# Minibinder interface replacements against a bacterial Fe-S-cluster-containing dehydrogenase component

The target was a bacterial Fe-S-cluster-containing dehydrogenase component.

Target sequence: MSKYMIKTNQDRCISCNACEVHCKQKNLVPPGARLGQMVTVGPLERAGRPKIMNLFMPCFHCEQPWCVAACPTEAMKRREDGIVYVDQELCVGCKACIIACPWNIPQWDETAGKVMKCDLCMDRIDRGLKPACVTACTTHALEFVSPNETSRTTRERHGQKMLLKRALR

Starting binder sequence: QEEFERMFERVARRLLKEYGVDELSEKMRERIYRTVRRLRKRFGMSLDEAAELLEEIMRPVVERERRRRRRQ

Co-folded model of the target and the binder:
Amino acid sequence: MSKYMIKTNQDRCISCNACEVHCKQKNLVPPGARLGQMVTVGPLERAGRPKIMNLFMPCFHCEQPWCVAACPTEAMKRREDGIVYVDQELCVGCKACIIACPWNIPQWDETAGKVMKCDLCMDRIDRGLKPACVTACTTHALEFVSPNETSRTTRERHGQKMLLKRALR
Amino acid sequence: QEEFERMFERVARRLLKEYGVDELSEKMRERIYRTVRRLRKRFGMSLDEAAELLEEIMRPVVERERRRRRRQ
């Protein structure tokens, strides 16, 4: 089980793109590549009204990552805490990982002739800090959580809904 | 299945000969094989398309192996 995840609270996101900008700055991402991307979905109908939803989609750091399985030099690695990252010393630039990922999350860095990918800002995580995208999110729509904390939060939200329904009865 | 294996062996032998590399490690070769096979099935590639994919993936690997051996 991966130790970390980034979760998006749709009710708080204002589509300011600070997450993308700070990710590009922190990771020195070249023009045309995005290690995390704001994706617009909709309009979809919610509560009888059309609504546009905005999601910041970094790498999902999968439990069984196709990018790791596809890498011939083992440059794509998965840590015990679930962070998936590229070892630049081993990367040969074959792009197999980009093709293998269902969302094509790994990005091509033409200048380096190598692949780059969201690594959950592991240098920051290892220092007890949060990823750059999460830190940049002023509305706190992006949450940096563990799977067990996500479960507790979901149960608390459900319980609040149950109590509200009783109060309005 | 046997046609894919023959294609894989033909392309791999040609690339290794082109770069003067005797062989890749068994682990590295197996990972390339599995990746090309999985992607071929996933995208419904013809044998020729899979051969092109294999060459694109394997060429940088063989090229690095040539450079690594020259340093030693």

All structures and effects on binding described here were computed, and none has been tested by experiment.

## The polar rim and helix 3

The first candidate combined K to D at position 27, R to F at position 42 and R to N at position 64. Binder K27 had formed a salt bridge with target E74, and R42 had hydrogen-bonded to the target backbone at A100. R64 had bonded to the backbone of target E89 and L90 while resting against L90 and V92. The replacements left a weaker predicted binder with no reliable placement on the target. Exchanging a salt bridge for two neighboring negative charges may have contributed, but the three effects could not be separated.

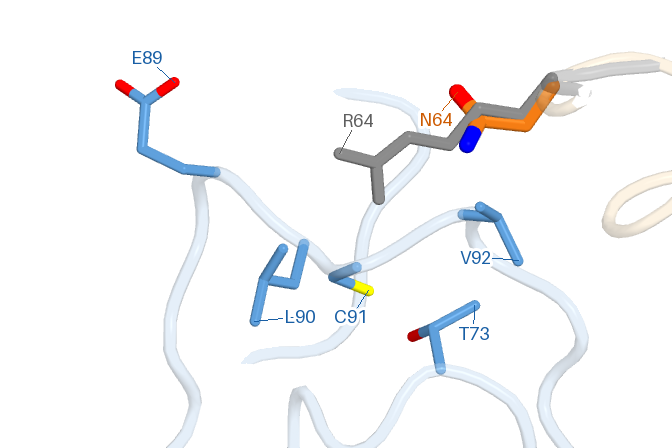
R to N at binder position 64, overlaid on the parent pose near target T73, E89, L90, C91 and V92, with the old side chain gray, the new one orange and target residues blue. Only one of the repeated predictions is pictured each time, with dashes for its possible hydrogen bonds; the description keeps to bonds found in a majority of the models.

The next replacement was P to Q at position 60, where the helix 3 proline lay against target V92 and C94. For this variant, predicted binding deteriorated sharply. No dependable bound arrangement emerged, and the long, polar glutamine was probably a poor match for this nonpolar contact.

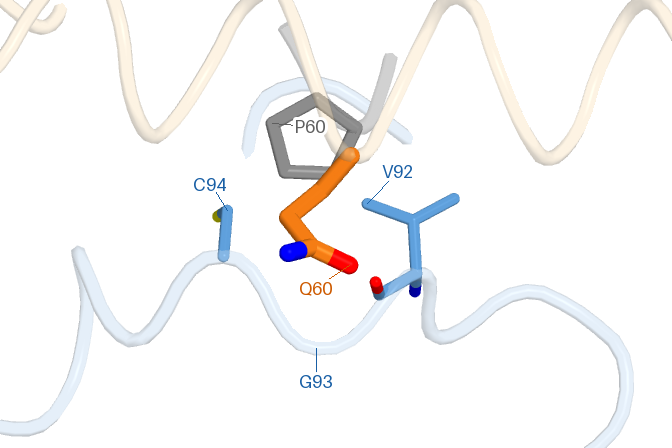
P to Q at binder position 60, with target V92, G93 and C94.

P to V at position 60 changed the same contact with target V92 and C94. In silico, affinity fell far below that of the parent sequence. Again the binder had no well-defined position. Since valine is also small and nonpolar, the two results suggested that proline's ring shape, or its influence on the helix backbone, mattered beyond hydrophobicity.

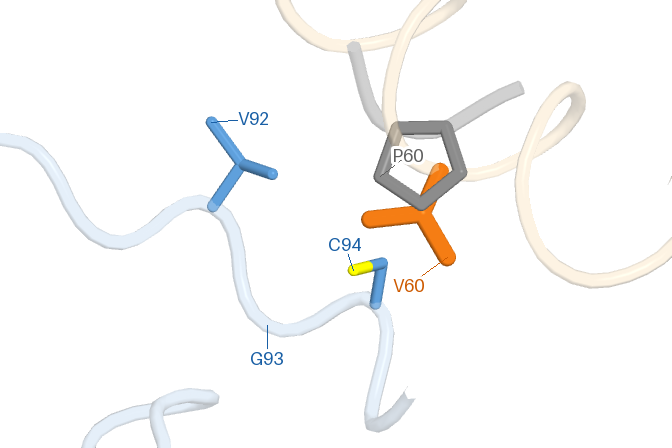
P to V at binder position 60, beside target V92, G93 and C94.

K to R at position 27 altered the helix 2 residue that lay against target E74 and paired with its charge. The replacement produced a stronger predicted binder and entered the parent sequence. R27 kept both the contact and the salt bridge. Its guanidinium group may have engaged the carboxylate more favorably, although the contacts themselves showed no gain.

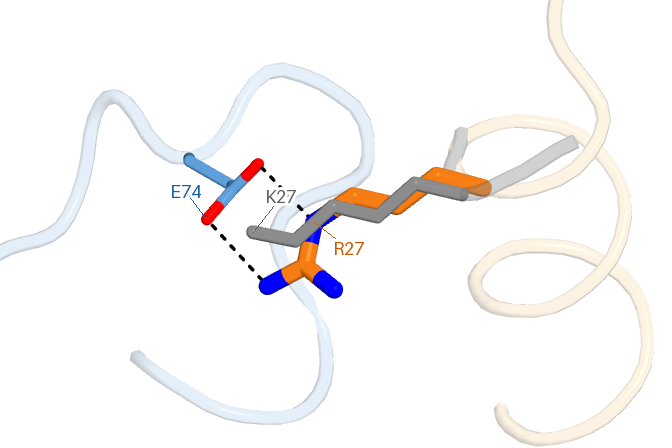
K to R at binder position 27, with target E74.

V to H at position 61 replaced a helix 3 residue that contacted target P72. Modeled binding deteriorated severely. The candidate could not be placed with confidence, suggesting that the larger, more polar ring was hard to accommodate among the binder side chains then surrounding it.

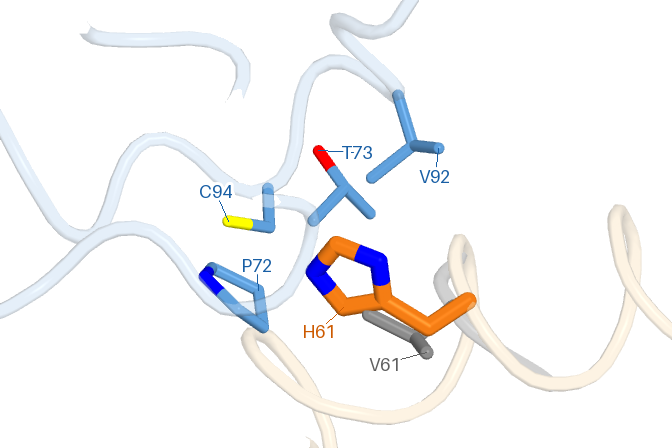
V to H at binder position 61, overlaid on the parent pose with target P72, T73, V92 and C94.

R to K at position 64 changed the residue that bonded to the backbone of target E89 and L90 and touched L90 and V92. Computed affinity was on par with the parent sequence, which was retained. K64 kept only the bond to L90 and the contact with V92, so arginine's additional interactions apparently contributed little.

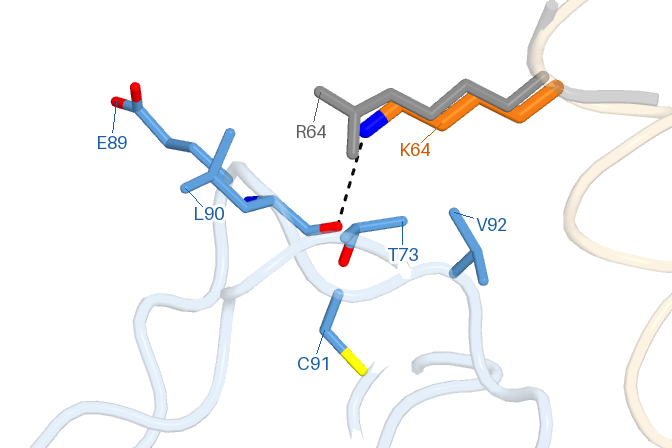
R to K at binder position 64, with target T73, E89, L90, C91 and V92.

## Helix 2 and the neighboring helix 3 contacts

R to D at position 31 replaced a side chain that hydrogen-bonded to the backbone of target V68 and C71 and lay against E74. This left a much weaker predicted binder, without a credible bound position. Aspartate is short and cannot donate hydrogen bonds to backbone carbonyls, and its charge probably also opposed that of E74.

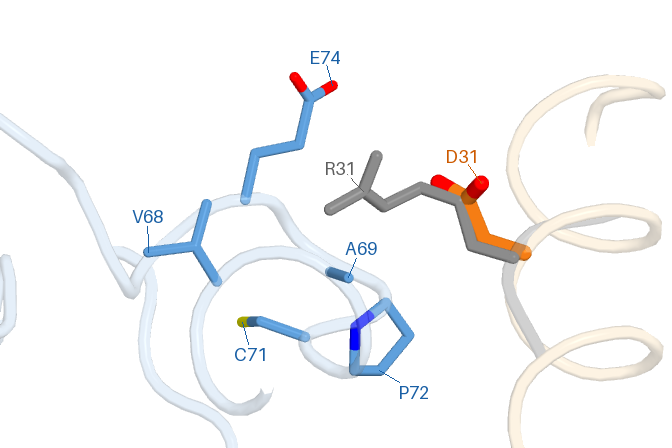
R to D at binder position 31, overlaid on the parent pose with target V68, A69, C71, P72 and E74.

L to F at position 39 enlarged a residue that rested on target I99 and A100. Binding was predicted to improve, and the replacement was carried forward. F39 preserved both contacts and reached target A96, while binder F43 gained a contact with I99. The aromatic ring probably covered the nonpolar face of this short target helix more completely.

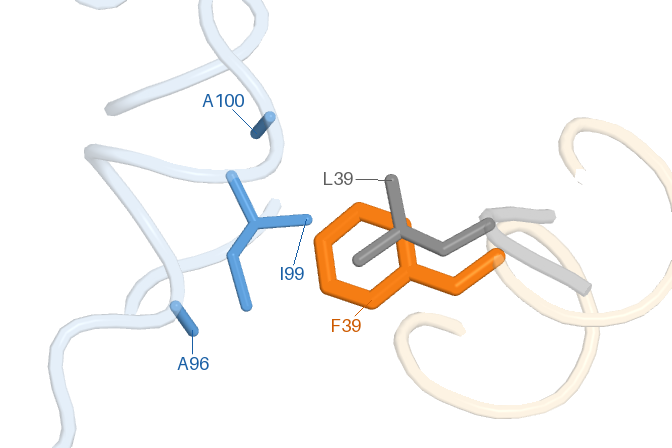
L to F at binder position 39, with target A96, I99 and A100.

Another candidate combined F to W at position 39, R to H at position 42 and V to A at position 61. F39 had covered target A96, I99 and A100, R42 had touched W66 and bonded to the A100 backbone, and V61 had met P72. In silico, affinity declined steeply relative to the parent sequence. The binding geometry was uncertain. Excess bulk at position 39, shorter reach at 42 and reduced packing at 61 were all plausible causes, but none was isolated.

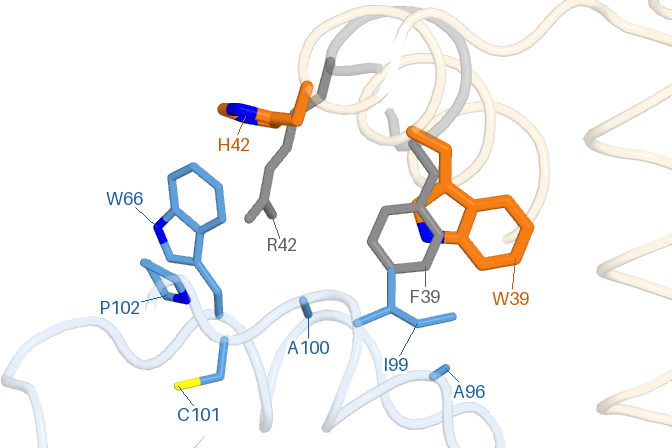
F to W at binder position 39 and R to H at position 42, overlaid on the parent pose with target W66, A96, I99, A100, C101 and P102.

V to H at position 61, the contact with target P72, was then tested in the parent sequence containing F39. It left a far weaker predicted binder. Once more no reliable complex was obtained, so the added packing on helix 2 was evidently not enough to offset a histidine introduced alone.

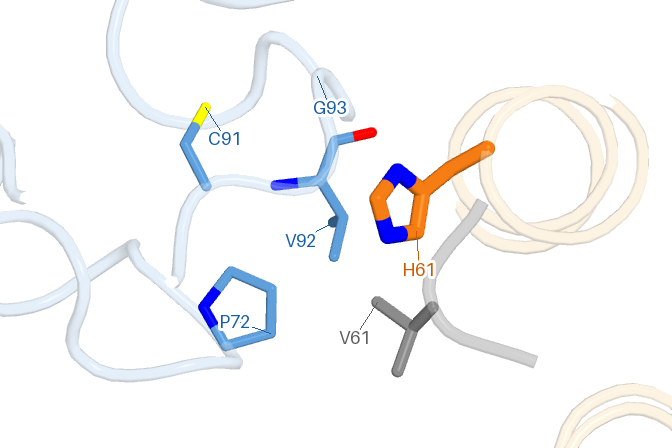
V to H at binder position 61, overlaid on the parent pose near target P72, C91, V92 and G93.

R to I at position 42 changed the residue that leaned on target W66 and hydrogen-bonded to the A100 backbone. For this variant, expected binding deteriorated greatly. The model gave no trustworthy placement. An isoleucine side chain cannot form that bond, which suggested that this position needed a long hydrogen-bond donor more than additional nonpolar surface.

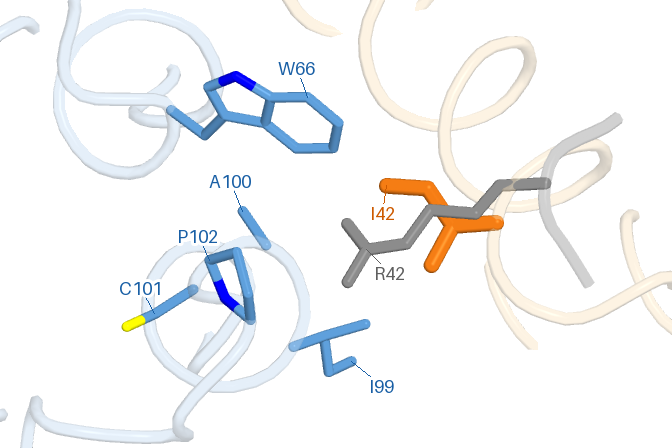
R to I at binder position 42, overlaid on the parent pose with target W66, I99, A100, C101 and P102.

F to Y at position 39 was tested with E to D at position 56 and I to K at position 57. F39 had contacted target A96, I99 and A100, E56 had grazed C94, and I57 had sat against C94 and A96. Computed affinity dropped far below that of the parent sequence, and the binder's position was unresolved. Burying a hydroxyl or a charge against nonpolar residues is generally costly, so either Y39 or K57 could have been responsible, and an effect of D56 was not excluded.

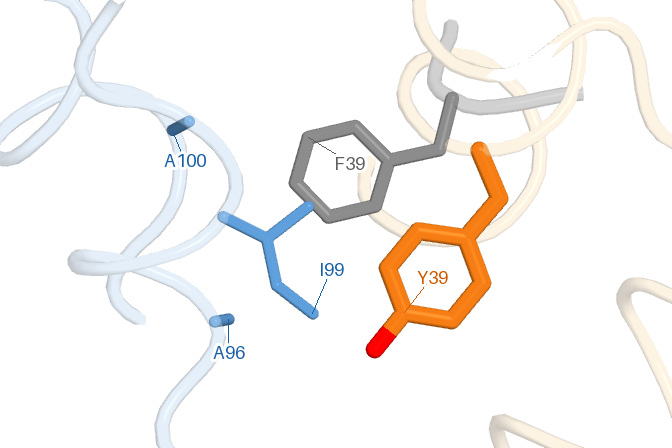
F to Y at binder position 39, overlaid on the parent pose with target A96, I99 and A100.

I to L at position 32 exchanged isomers at a helix 2 contact with target P72. The replacement yielded a stronger predicted binder and joined the parent sequence. L32 touched the same proline, so the contacts did not explain the gain. Leucine's different branching or greater helix propensity may have helped.

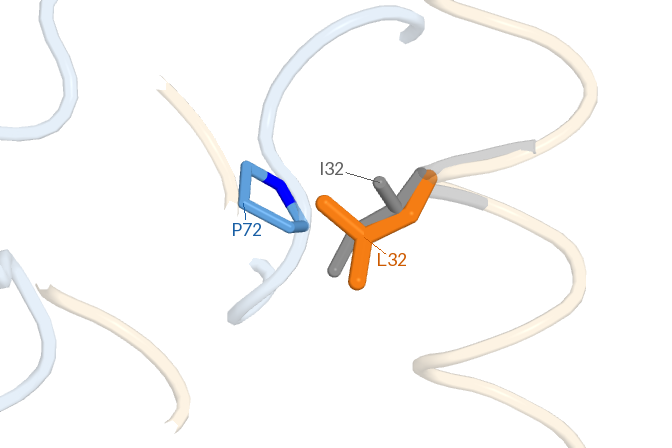
I to L at binder position 32, with target P72.

V to M at position 36 involved a helix 2 residue with no persistent target contact. Predicted binding remained essentially unchanged, and the parent sequence kept valine. M36 also made no consistent contact, in keeping with a position outside the binding surface.

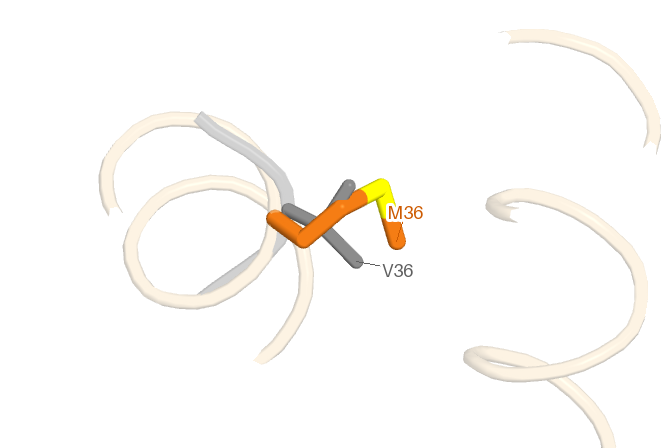
V to M at binder position 36, with no target residue near enough to be drawn.

## The target's P72 loop and adjoining nonpolar surface

The next candidate carried R to L at position 27, F to M at position 43 and V to T at position 61. R27 had formed the salt bridge with target E74, F43 had rested on I99, and V61 had contacted P72. In silico, affinity declined greatly relative to the parent sequence.

L27 only brushed target P72 and E74, and M43 had no lasting contact, whereas T61 still met P72. Binder R31 lost contact with E74 but gained A69 and A70. Binder T35 lost its bond to the A70 backbone and touched A96, which F39 no longer reached. Helix 2 appeared to have shifted after losing interactions at both ends of its binding face, although no single replacement could be blamed.

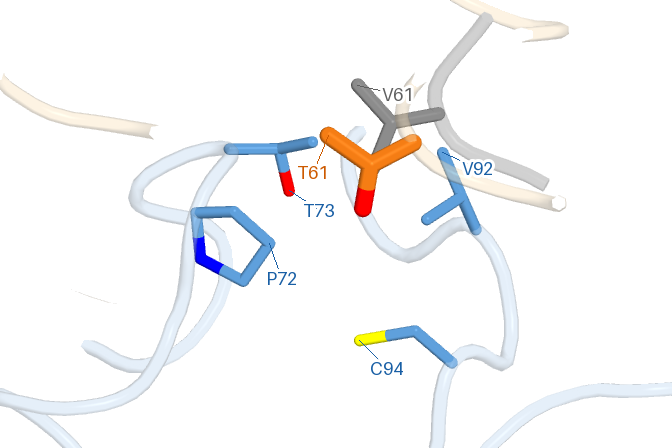
V to T at binder position 61, with target P72, T73, V92 and C94.

M to I at position 28 was combined with V to H at position 61 and R to A at position 64. M28 had made only marginal contact with target P72, V61 had rested on that proline, and R64 had bonded to the backbone of E89 and L90 while touching L90 and V92. Together the replacements left a stronger predicted binder, and all three entered the parent sequence.

I28 sat against target P72, H61 spanned P72, V92 and C94, and binder P60 gained a contact with G93. A64 kept only the V92 contact. Because positions 61 and 64 lie about one helical turn apart, shortening R64 may have made room for the histidine that had been unfavorable alone. This remained an inference, since I28 arrived at the same time and L32 had also been absent from the earlier histidine candidates.

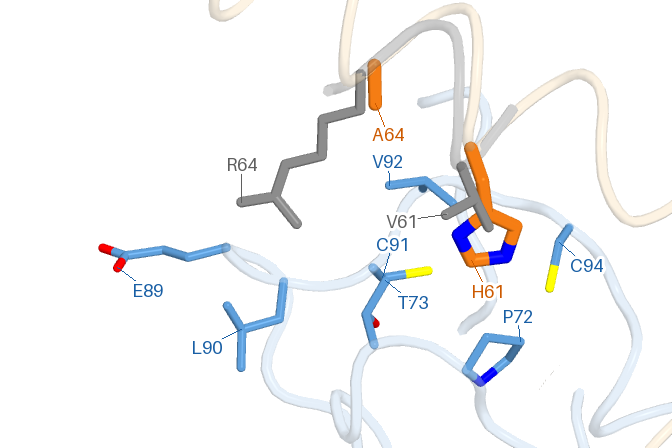
V to H at binder position 61 and R to A at position 64, with target P72, T73, E89, L90, C91, V92 and C94.

F to N at position 39 replaced the ring covering target A96, I99 and A100. For this variant, modeled binding deteriorated sharply. N39 only skimmed I99 and A100, binder F43 lost its contact with I99, and binder R34 lost a hydrogen bond to the target A69 backbone. The small, polar amide probably left the nonpolar patch poorly covered and loosened neighboring interactions.

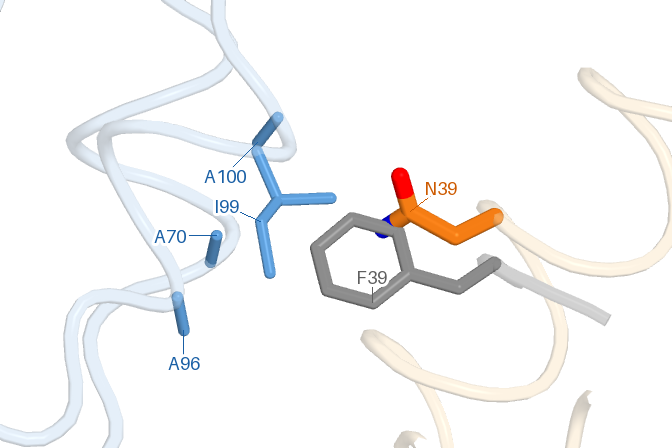
F to N at binder position 39, with target A70, A96, I99 and A100.

## Interface requirements

The best design was the candidate that introduced I28, H61 and A64, and it also carried R27, L32 and F39 from earlier replacements. It was predicted to bind far better than the starting sequence, with a confidently modeled interface.

Final binder sequence: QEEFERMFERVARRLLKEYGVDELSERIRERLYRTVRRFRKRFGMSLDEAAELLEEIMRPHVEAERRRRRRQ

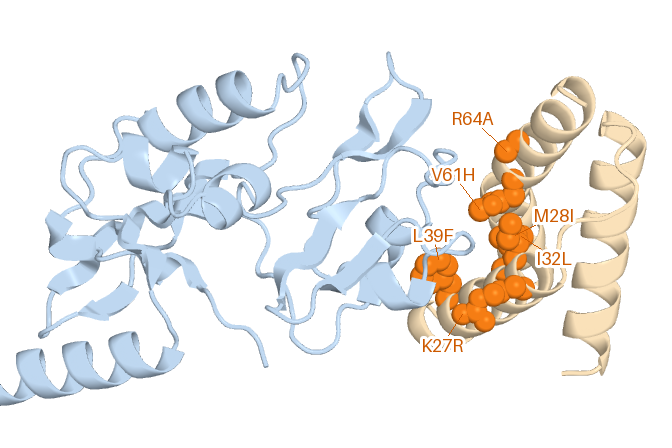
The final complex, with the target pale blue, the binder pale orange and side chains differing from the starting sequence shown as orange spheres.

The predictions favored close packing on two neighboring, largely nonpolar target surfaces. Target P72 was met by the aliphatic binder residues I28 and L32 and by H61, which extended to V92 and C94 alongside P60. The target helix bearing A96, I99 and A100 was covered by binder F39, with F43 on I99 and I57 on C94 and A96. Phenylalanine was preferred to leucine and asparagine at position 39, while tryptophan and tyrosine appeared only in unfavorable combinations.

Around these surfaces, the predictions favored long, positively charged hydrogen-bond donors. Binder R27 paired with target E74, R31 bonded to the backbone of V68, A69 and C71, and R42 bonded to the backbone of A100. Binder R34 and T35 added backbone bonds at A69 and A70, though neither was varied. The hydrogen bonds from position 64 appeared dispensable, at least in the final combination.

The models argued against an acidic residue at binder position 31, an aliphatic one at 42, a small polar one at 39, and glutamine or valine in place of P60. Histidine at position 61 was favored only in the sequence that also held I28, L32 and A64, and they gave no support for introducing it alone.